Design review: a 63-residue minibinder against ribosomal protein bS6

The target is small ribosomal subunit protein bS6 from the Terrabacteria group, possibly a single domain of it.

Target sequence: MRKYETVFIVNPDLDDEATEAVVEKILDTINNTKGEVVKADKWGTKKLAYEVQDYKAGYYTVVNFKGEAETVDELERVYRITDTILKFLILKDEE

Starting binder sequence: SDEKREQMSSIVTKILKKLEENGDPEEKAEYEDAMKALKEAETEEEFEAAILGIIALLMDRLN

Structure prediction before any mutation:
């Protein structure tokens, strides 16, 4: 298994329950594809220092996980079809 | 906290390395305002806002 870090931004207009459901969906995706969530840090709704693409804020979550190619492929697929996730990035730890 | 700041800095560093590998100086120039905000930040809230904005901008470039 390889180490990864993913950052995703949830639509800041969701209420807390909807936001948590989105985050849990991502964690479940990792766990259901032979991955292992190492740490999930909910940074919360944050105001941006400047506007980015129609948004002045976003709900940021950072997840450190271990996984296989299947884990990353499915995570990307889920990100792309989840309308409430505004932006995402998956980073491979080179260590 | 110190741990959160290290995590944020690590993410920005990884993103900047990817942008430098692509060799696109326009992308570097576009986040100069965000980098200035980071250098001028006096509170933890200002520091976080600058870093999170950088991350959001760079996600657009990498996706």
């Amino acid at each position: 298994m390889r180490k990864y870090e993913t950052v995703f931004i949830v639509n800041p207009d969701l209420d807390d329950e909807a936001t948590e459901a989105v985050v849990e969906k991502i964690l479940d995706t990792i766990n259901n594809t032979k991955g292992e969530v190492v740490k999930a840090d909910k940074w919360g709704t944050k105001k941006l220092a400047y506007e980015v693409q129609d948004y002045k804020a976003g709900y940021y979550t950072v997840v450190n996980f271990k996984g296989e190619a299947e884990t990353v492929d499915e995570l990307e697929r889920v990100y792309r079809i989840t309308d409430t996730i505004l932006k995402f990035l998956i980073l491979k730890d080179e260590e | 906290s110190d741990e959160k700041r290290e995590q944020m800095s690590s993410i920005v560093t990884k993103i900047l390395k990817k942008l430098e590998e692509n060799g696109d100086p326009e992308e570097k120039a576009e986040y100069e305002d965000a980098m200035k905000a980071l250098k001028e930040a006096e509170t933890e809230e200002e520091f976080e806002a600058a870093i999170l904005g950088i991350i959001a901008l760079l996600m657009d470039r990498l996706n």

Every structure and every outcome described here was computed by a prediction model; no binding was measured in any assay.

Trial 1 tested A56Q, in the binder's third helix. Predicted binding to the target moved upward, by a large margin, and the mutation was carried forward. Ala56 had made no steady contact with the target. Gln56 packed on Leu48 and Tyr50 of the target, its side chain hydrogen-bonded to the backbone of Ala49 and Tyr50, and its own backbone hydrogen-bonded to Tyr50. The likely reason is that a longer, polar side chain could reach a loop that alanine could not.

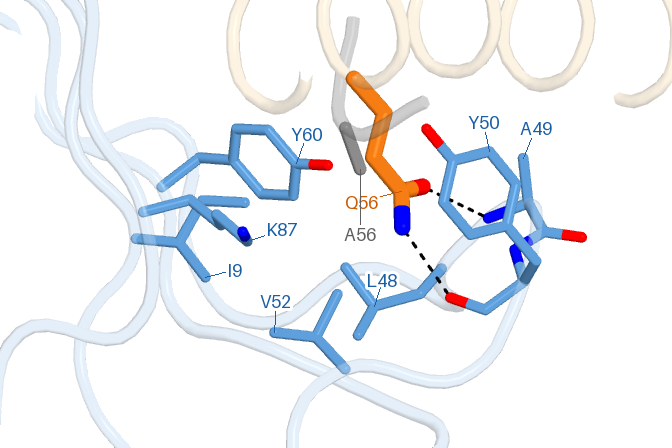
Close-up of A56Q, with the old side chain in gray, the new one in orange and target residues including Leu48, Ala49 and Tyr50 in blue. The close-ups each come from a single predicted structure, whose polar contacts are dashed; the text goes by what most predictions agree on, which may be fewer bonds.

Trial 2 placed K4R on the first helix of the binder; predicted affinity matched that of the incumbent, which stayed as it was. Lys4 had packed on the target's Trp43 and hydrogen-bonded to its backbone, close to the like-charged Lys46. Arg4 kept the packing and the awkward neighbor but lost the hydrogen bond. Exchanging one long, positive side chain for another probably changed too little to matter.

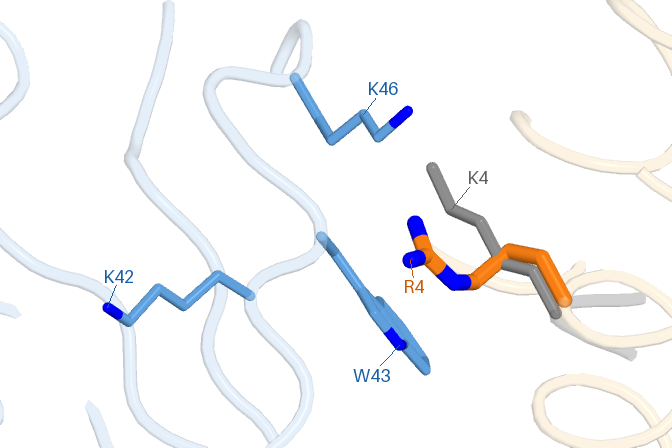
Close-up of K4R, with target residues Lys42, Trp43 and Lys46.

Trial 3 made the mutation K18E, also in helix 1. Affinity for the target was predicted to be essentially unchanged, and the incumbent was kept. Lys18 had packed on the target's Leu91, while Glu18 made no steady contact. Nearby, the binder's Lys14 picked up packing on Asp93 and Lys17 on Glu94. The lysine's contact with Leu91 was probably worth little.

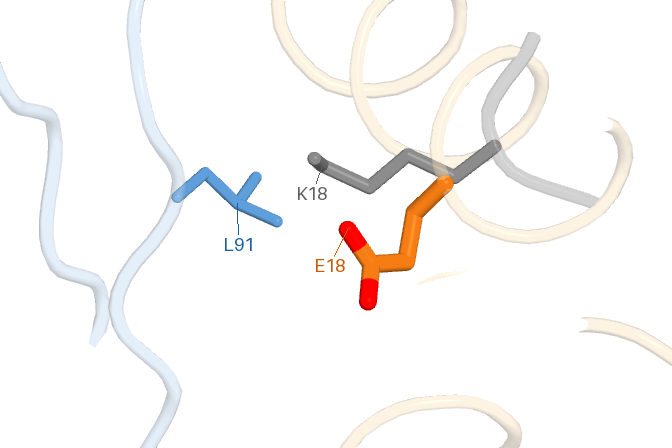
Close-up of K18E, with target residue Leu91.

Trial 4 introduced L62K near the end of helix 3, and predicted binding held steady, so the incumbent stayed. Leu62 had only grazed Arg80 and Leu89 of the target, and Lys62 did the same. Elsewhere, the binder's Ile15 gained packing on Leu91, and the backbone of Leu57 lost its hydrogen bond to Tyr50. With so light a contact before and after, a neutral result is plausible.

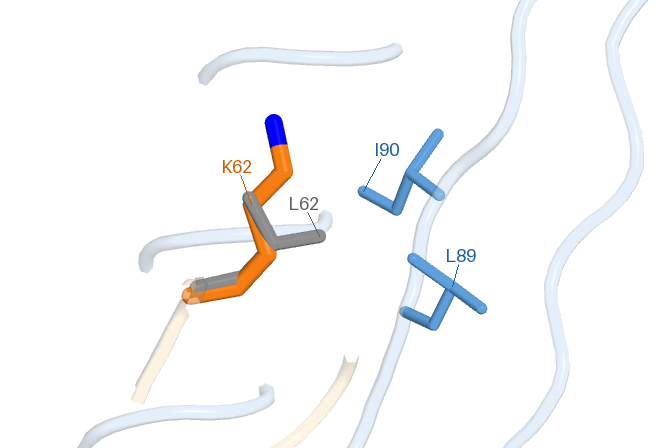
Close-up of L62K, with target residues Leu89 and Ile90.

Trial 5 tried M8I in helix 1. Its predicted effect on affinity was detrimental, and it was not kept. Both Met8 and Ile8 packed on the target's Trp43. Around them, however, the binder's Gln7 stopped packing on Trp43, Ile11 on Glu5 and Leu57 on Tyr50, while Gln7 gained a hydrogen bond to Asn64. The shorter, branched isoleucine may suit the broad face of tryptophan less well than flexible methionine does.

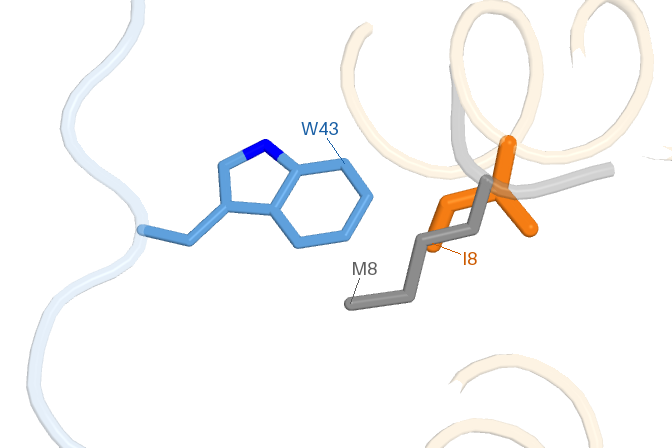
Close-up of M8I, with target residue Trp43.

Trial 6 put L52E into helix 3 and, by the predictions, appeared to compromise binding severely; the incumbent was retained. Leu52 had packed on Trp43, Lys46 and Tyr60 of the target. With Glu52 the model settled on no trustworthy arrangement, so there are no new contacts to read. A likely cause is the charge placed where a nonpolar side chain had been covering two aromatic residues, even with Lys46 close by.

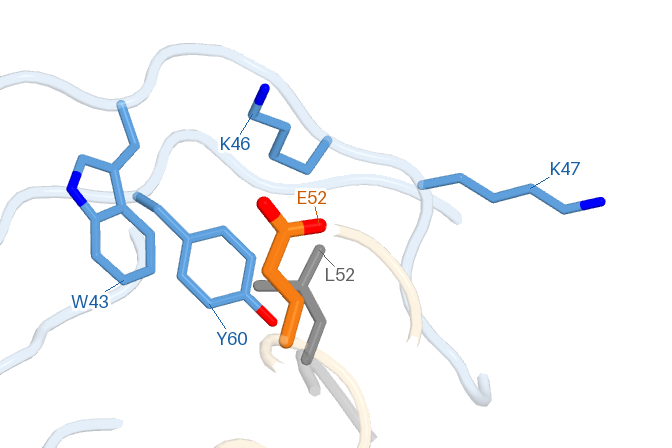
Close-up of L52E, with target residues Trp43, Lys46, Lys47 and Tyr60.

Trial 7 returned to position 62 with L62V. The predicted direction for binding was upward, a plain gain, and Val62 joined the incumbent. The contacts do not explain it: Leu62 had only brushed Arg80 and Leu89, and Val62 only brushed Phe88 and Leu89. The one other change was that the binder's Gln56 now also packed on Ala49.

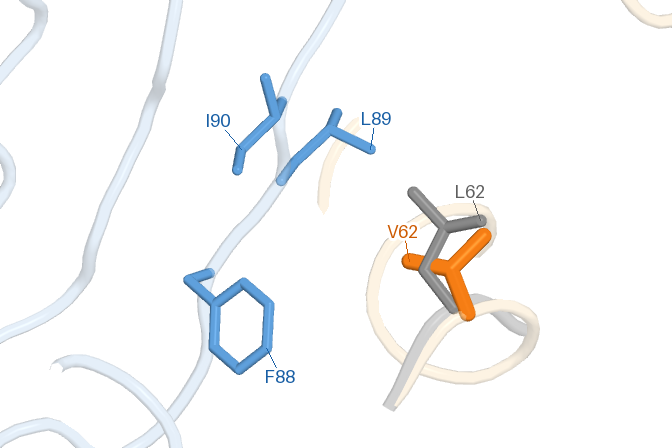
Close-up of L62V, with target residues Phe88, Leu89 and Ile90.

Trial 8 carried I11L in helix 1; predicted affinity decreased relative to the incumbent, which was left unaltered. Ile11 had packed on Glu5, Trp43 and Val62 of the target. Leu11 kept Glu5 and Trp43 but exchanged Val62 for Val7, and the backbone of Leu57 lost its hydrogen bond to Tyr50. Since the two side chains match in size and polarity, the shape of the isoleucine probably matters here.

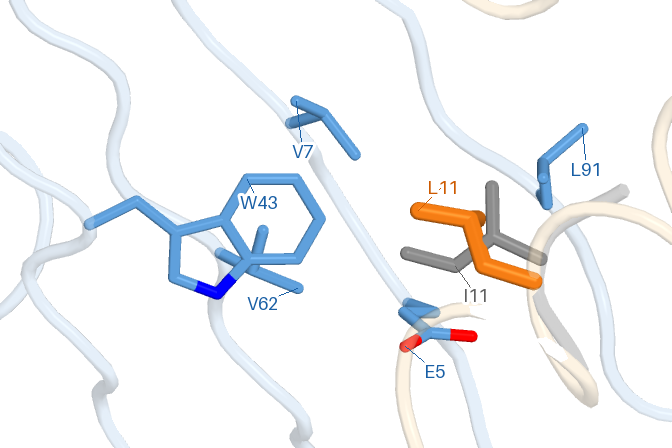
Close-up of I11L, with target residues Glu5, Val7, Trp43, Val62 and Leu91.

Trial 9 examined L52V. Affinity for the target was predicted to be reduced, and the mutation was dropped. Val52 still packed on Lys46 and Tyr60 but no longer on Trp43, and the binder's Glu48 lost its packing on Lys46. The smaller side chain probably left Trp43 less well covered.

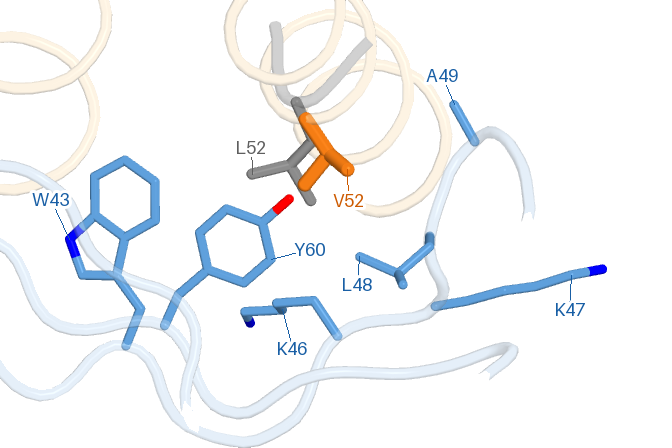
Close-up of L52V, with target residues including Trp43, Lys46 and Tyr60.

Trial 10 introduced L52F into the incumbent, and predicted binding declined; leucine stayed in place. Phe52 packed on the same three target residues as Leu52 had, Trp43, Lys46 and Tyr60, although Glu48 again lost its packing on Lys46. Keeping the contacts was not enough, which suggests that the larger, rigid ring fits this spot less comfortably.

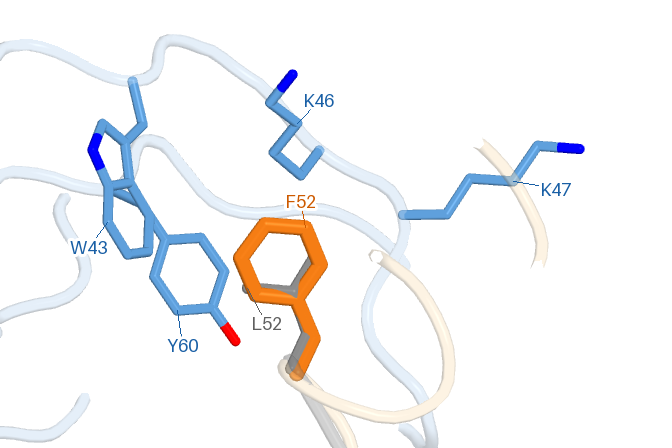
Close-up of L52F, with target residues Trp43, Lys46, Lys47 and Tyr60.

Trial 11 tested M59R in helix 3, with a strongly detrimental predicted effect on affinity, and the incumbent stood. Met59 had packed on Val7, Ile9, Lys87, Phe88 and Leu89 of the target. Arg59 only skimmed the last three. The binder's Asn63 also lost both its packing on Lys87 and its hydrogen bond to the backbone of Phe88. A positive charge probably sits badly in a largely nonpolar patch beside Lys87.

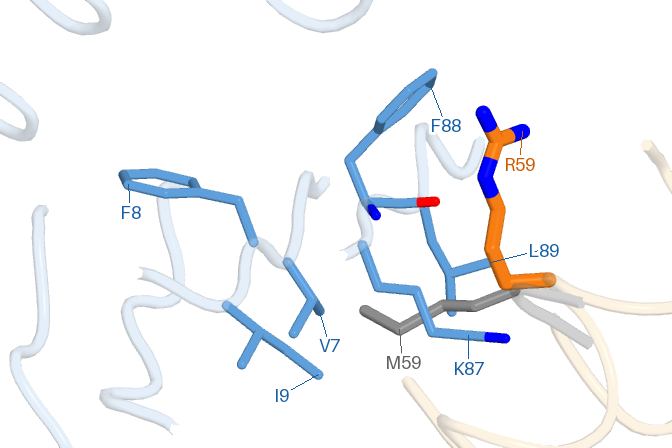
Close-up of M59R, with target residues including Val7, Ile9, Lys87, Phe88 and Leu89.

Trial 12 changed the binder's last residue, in a loop, with N63L. The mutation appeared to compromise predicted binding and was not adopted. Asn63 had packed on Lys87 and Phe88, with its side chain hydrogen-bonded to the backbone of Phe88. Leu63 instead packed on Leu91 and made backbone-to-backbone hydrogen bonds with Ile90 and Lys92, while the binder's Asp60 gave up Tyr50 for new contacts with Arg80, Lys87 and Phe88. Leucine's side chain cannot form hydrogen bonds, which may be part of the cost.

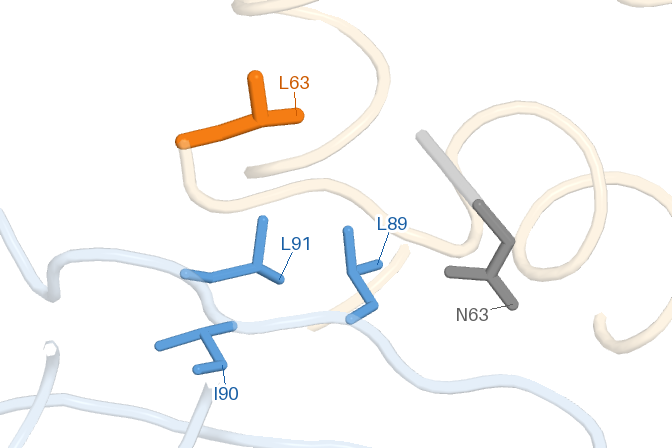
Close-up of N63L, with the old binder laid onto the new pose and target residues Leu89, Ile90 and Leu91.

Trial 13 made the mutation Q7W in helix 1. Predicted binding to the target went sharply downward, and Gln7 was kept. Gln7 had hydrogen-bonded to Asp41 and Trp43 and packed on both, and on Val62. Trp7 packed on Glu5, Val7, Trp43 and Val62 and hydrogen-bonded to Glu5, but the binder's Ile11 lost its packing on Trp43 and Val62. The bulky ring probably took space that Ile11 had been using.

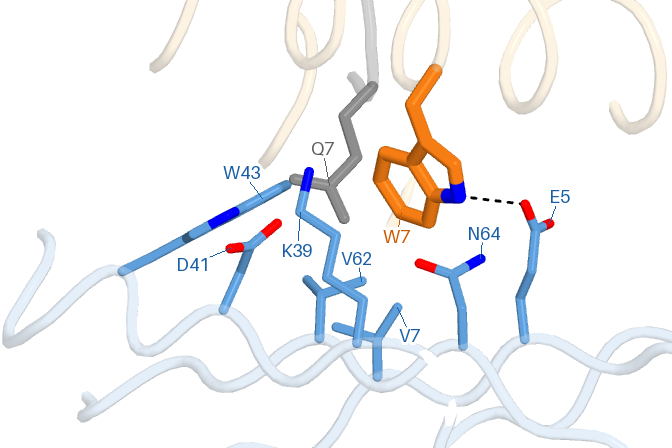
Close-up of Q7W, with target residues including Glu5, Asp41, Trp43 and Val62.

Trial 14 placed E48D on helix 3; predicted affinity was lower than the incumbent's, so glutamate remained. Glu48 had packed on the target's Lys46 and formed a salt bridge with it. Asp48 made no steady contact, although the binder's Lys4 and Gln7 gained hydrogen bonds to the backbone of Lys42 and to Asn64. Aspartate carries the same charge on a shorter side chain, so it probably could not reach.

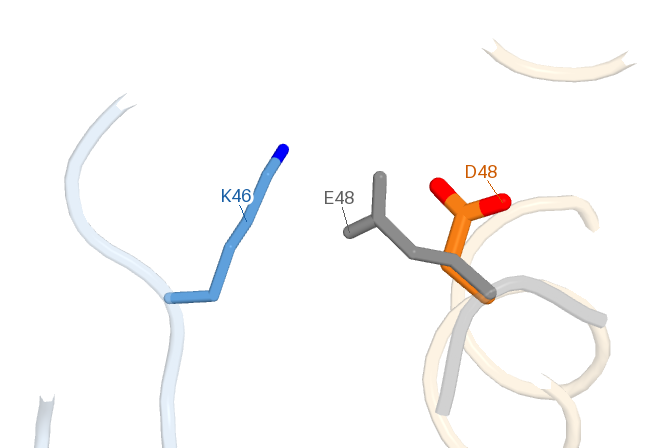
Close-up of E48D, with target residue Lys46.

Trial 15 tried N63H. Affinity for the target was predicted to be reduced, and the incumbent was unchanged. His63 kept the packing on Lys87 and Phe88 and the side-chain hydrogen bond to the backbone of Phe88. The only listed loss was Gln56's packing on Ala49, so the contacts do not really explain the decline.

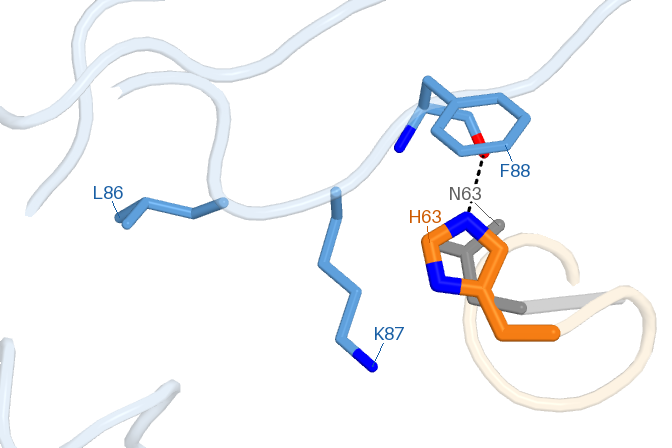
Close-up of N63H, with target residues Leu86, Lys87 and Phe88.

Trial 16 introduced I11Y, and predicted binding declined steeply; isoleucine was retained. Tyr11 packed on Glu5, Val7, Val62 and Leu91 of the target but lost Trp43, which Ile11 had covered. A large aromatic side chain probably does not fit the space that isoleucine fills.

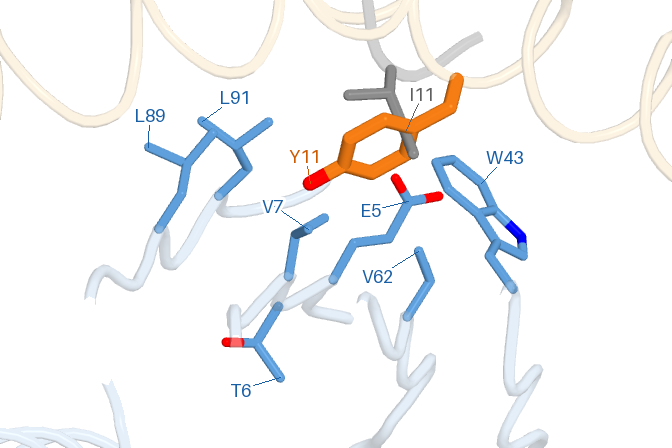
Close-up of I11Y, with target residues including Glu5, Val7, Trp43, Val62 and Leu91.

Trial 17 tested M59Y, with a heavily detrimental predicted effect on affinity, and Met59 stayed. The model found no arrangement it could trust, so what Tyr59 would touch is unknown. Tyrosine's rigid ring may be a poor substitute for the flexible methionine that had packed on Val7, Ile9, Lys87, Phe88 and Leu89.

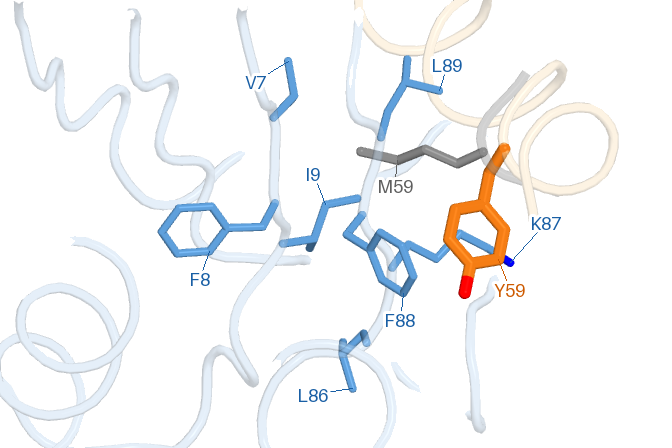
Close-up of M59Y, with target residues including Val7, Ile9, Lys87, Phe88 and Leu89.

Trial 18 brought V62Q, which appeared to give predicted binding a plain boost and replaced the incumbent. Val62 had only brushed Phe88 and Leu89. Gln62 packed on Leu89, its side chain hydrogen-bonded to the backbone of Ile90, and its own backbone hydrogen-bonded to Arg80. A side chain that is both long and polar probably makes better use of this exposed strand than valine did.

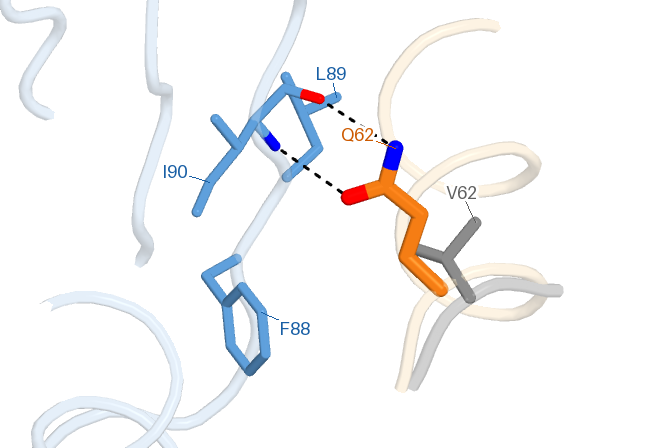
Close-up of V62Q, with target residues Phe88, Leu89 and Ile90.

The best design overall is therefore the starting binder with Gln at positions 56 and 62, and it was predicted to bind far better than the start.

Best binder sequence: SDEKREQMSSIVTKILKKLEENGDPEEKAEYEDAMKALKEAETEEEFEAAILGIIQLLMDRQN

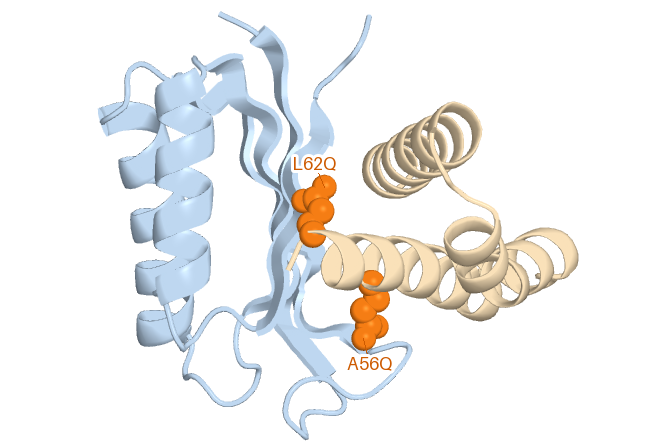
The whole complex of the best design, with the target in pale blue, the binder in pale orange and the side chains that differ from the start as orange spheres.

What the predictions favor for this target is a nonpolar core with polar contacts around it. In helix 1, Met8 and Ile11 cover Trp43, and every replacement tried at either position was predicted to be worse. In helix 3, Leu52 spans Trp43, Lys46 and Tyr60; valine, phenylalanine and glutamate all fell short there, the charged one by most. Met59 fills the patch formed by Val7, Ile9, Lys87, Phe88 and Leu89, where neither arginine nor tyrosine was tolerated.

Around that core, the predictions favor side chains of the right length and polarity: Gln7 near Asp41 and Trp43, Glu48 to reach Lys46, and Gln56 for the Leu48 to Tyr50 loop. Position 62 accepted lysine without loss and improved with valine and then glutamine, so it looks adaptable, though the valine step remains unexplained. Asn63 was preferred over leucine and histidine, for reasons only partly clear. Lys14, which pairs with Glu5 and Asp93, and Asp60, which pairs with Lys87, were never varied, so their worth is untested.

The predictions advise against charge at positions 52 and 59, against large aromatic side chains at 7, 11, 52 and 59, and against shortening Glu48. They give little reason to spend effort on positions 4 and 18, where the single mutation tried at each made no real difference.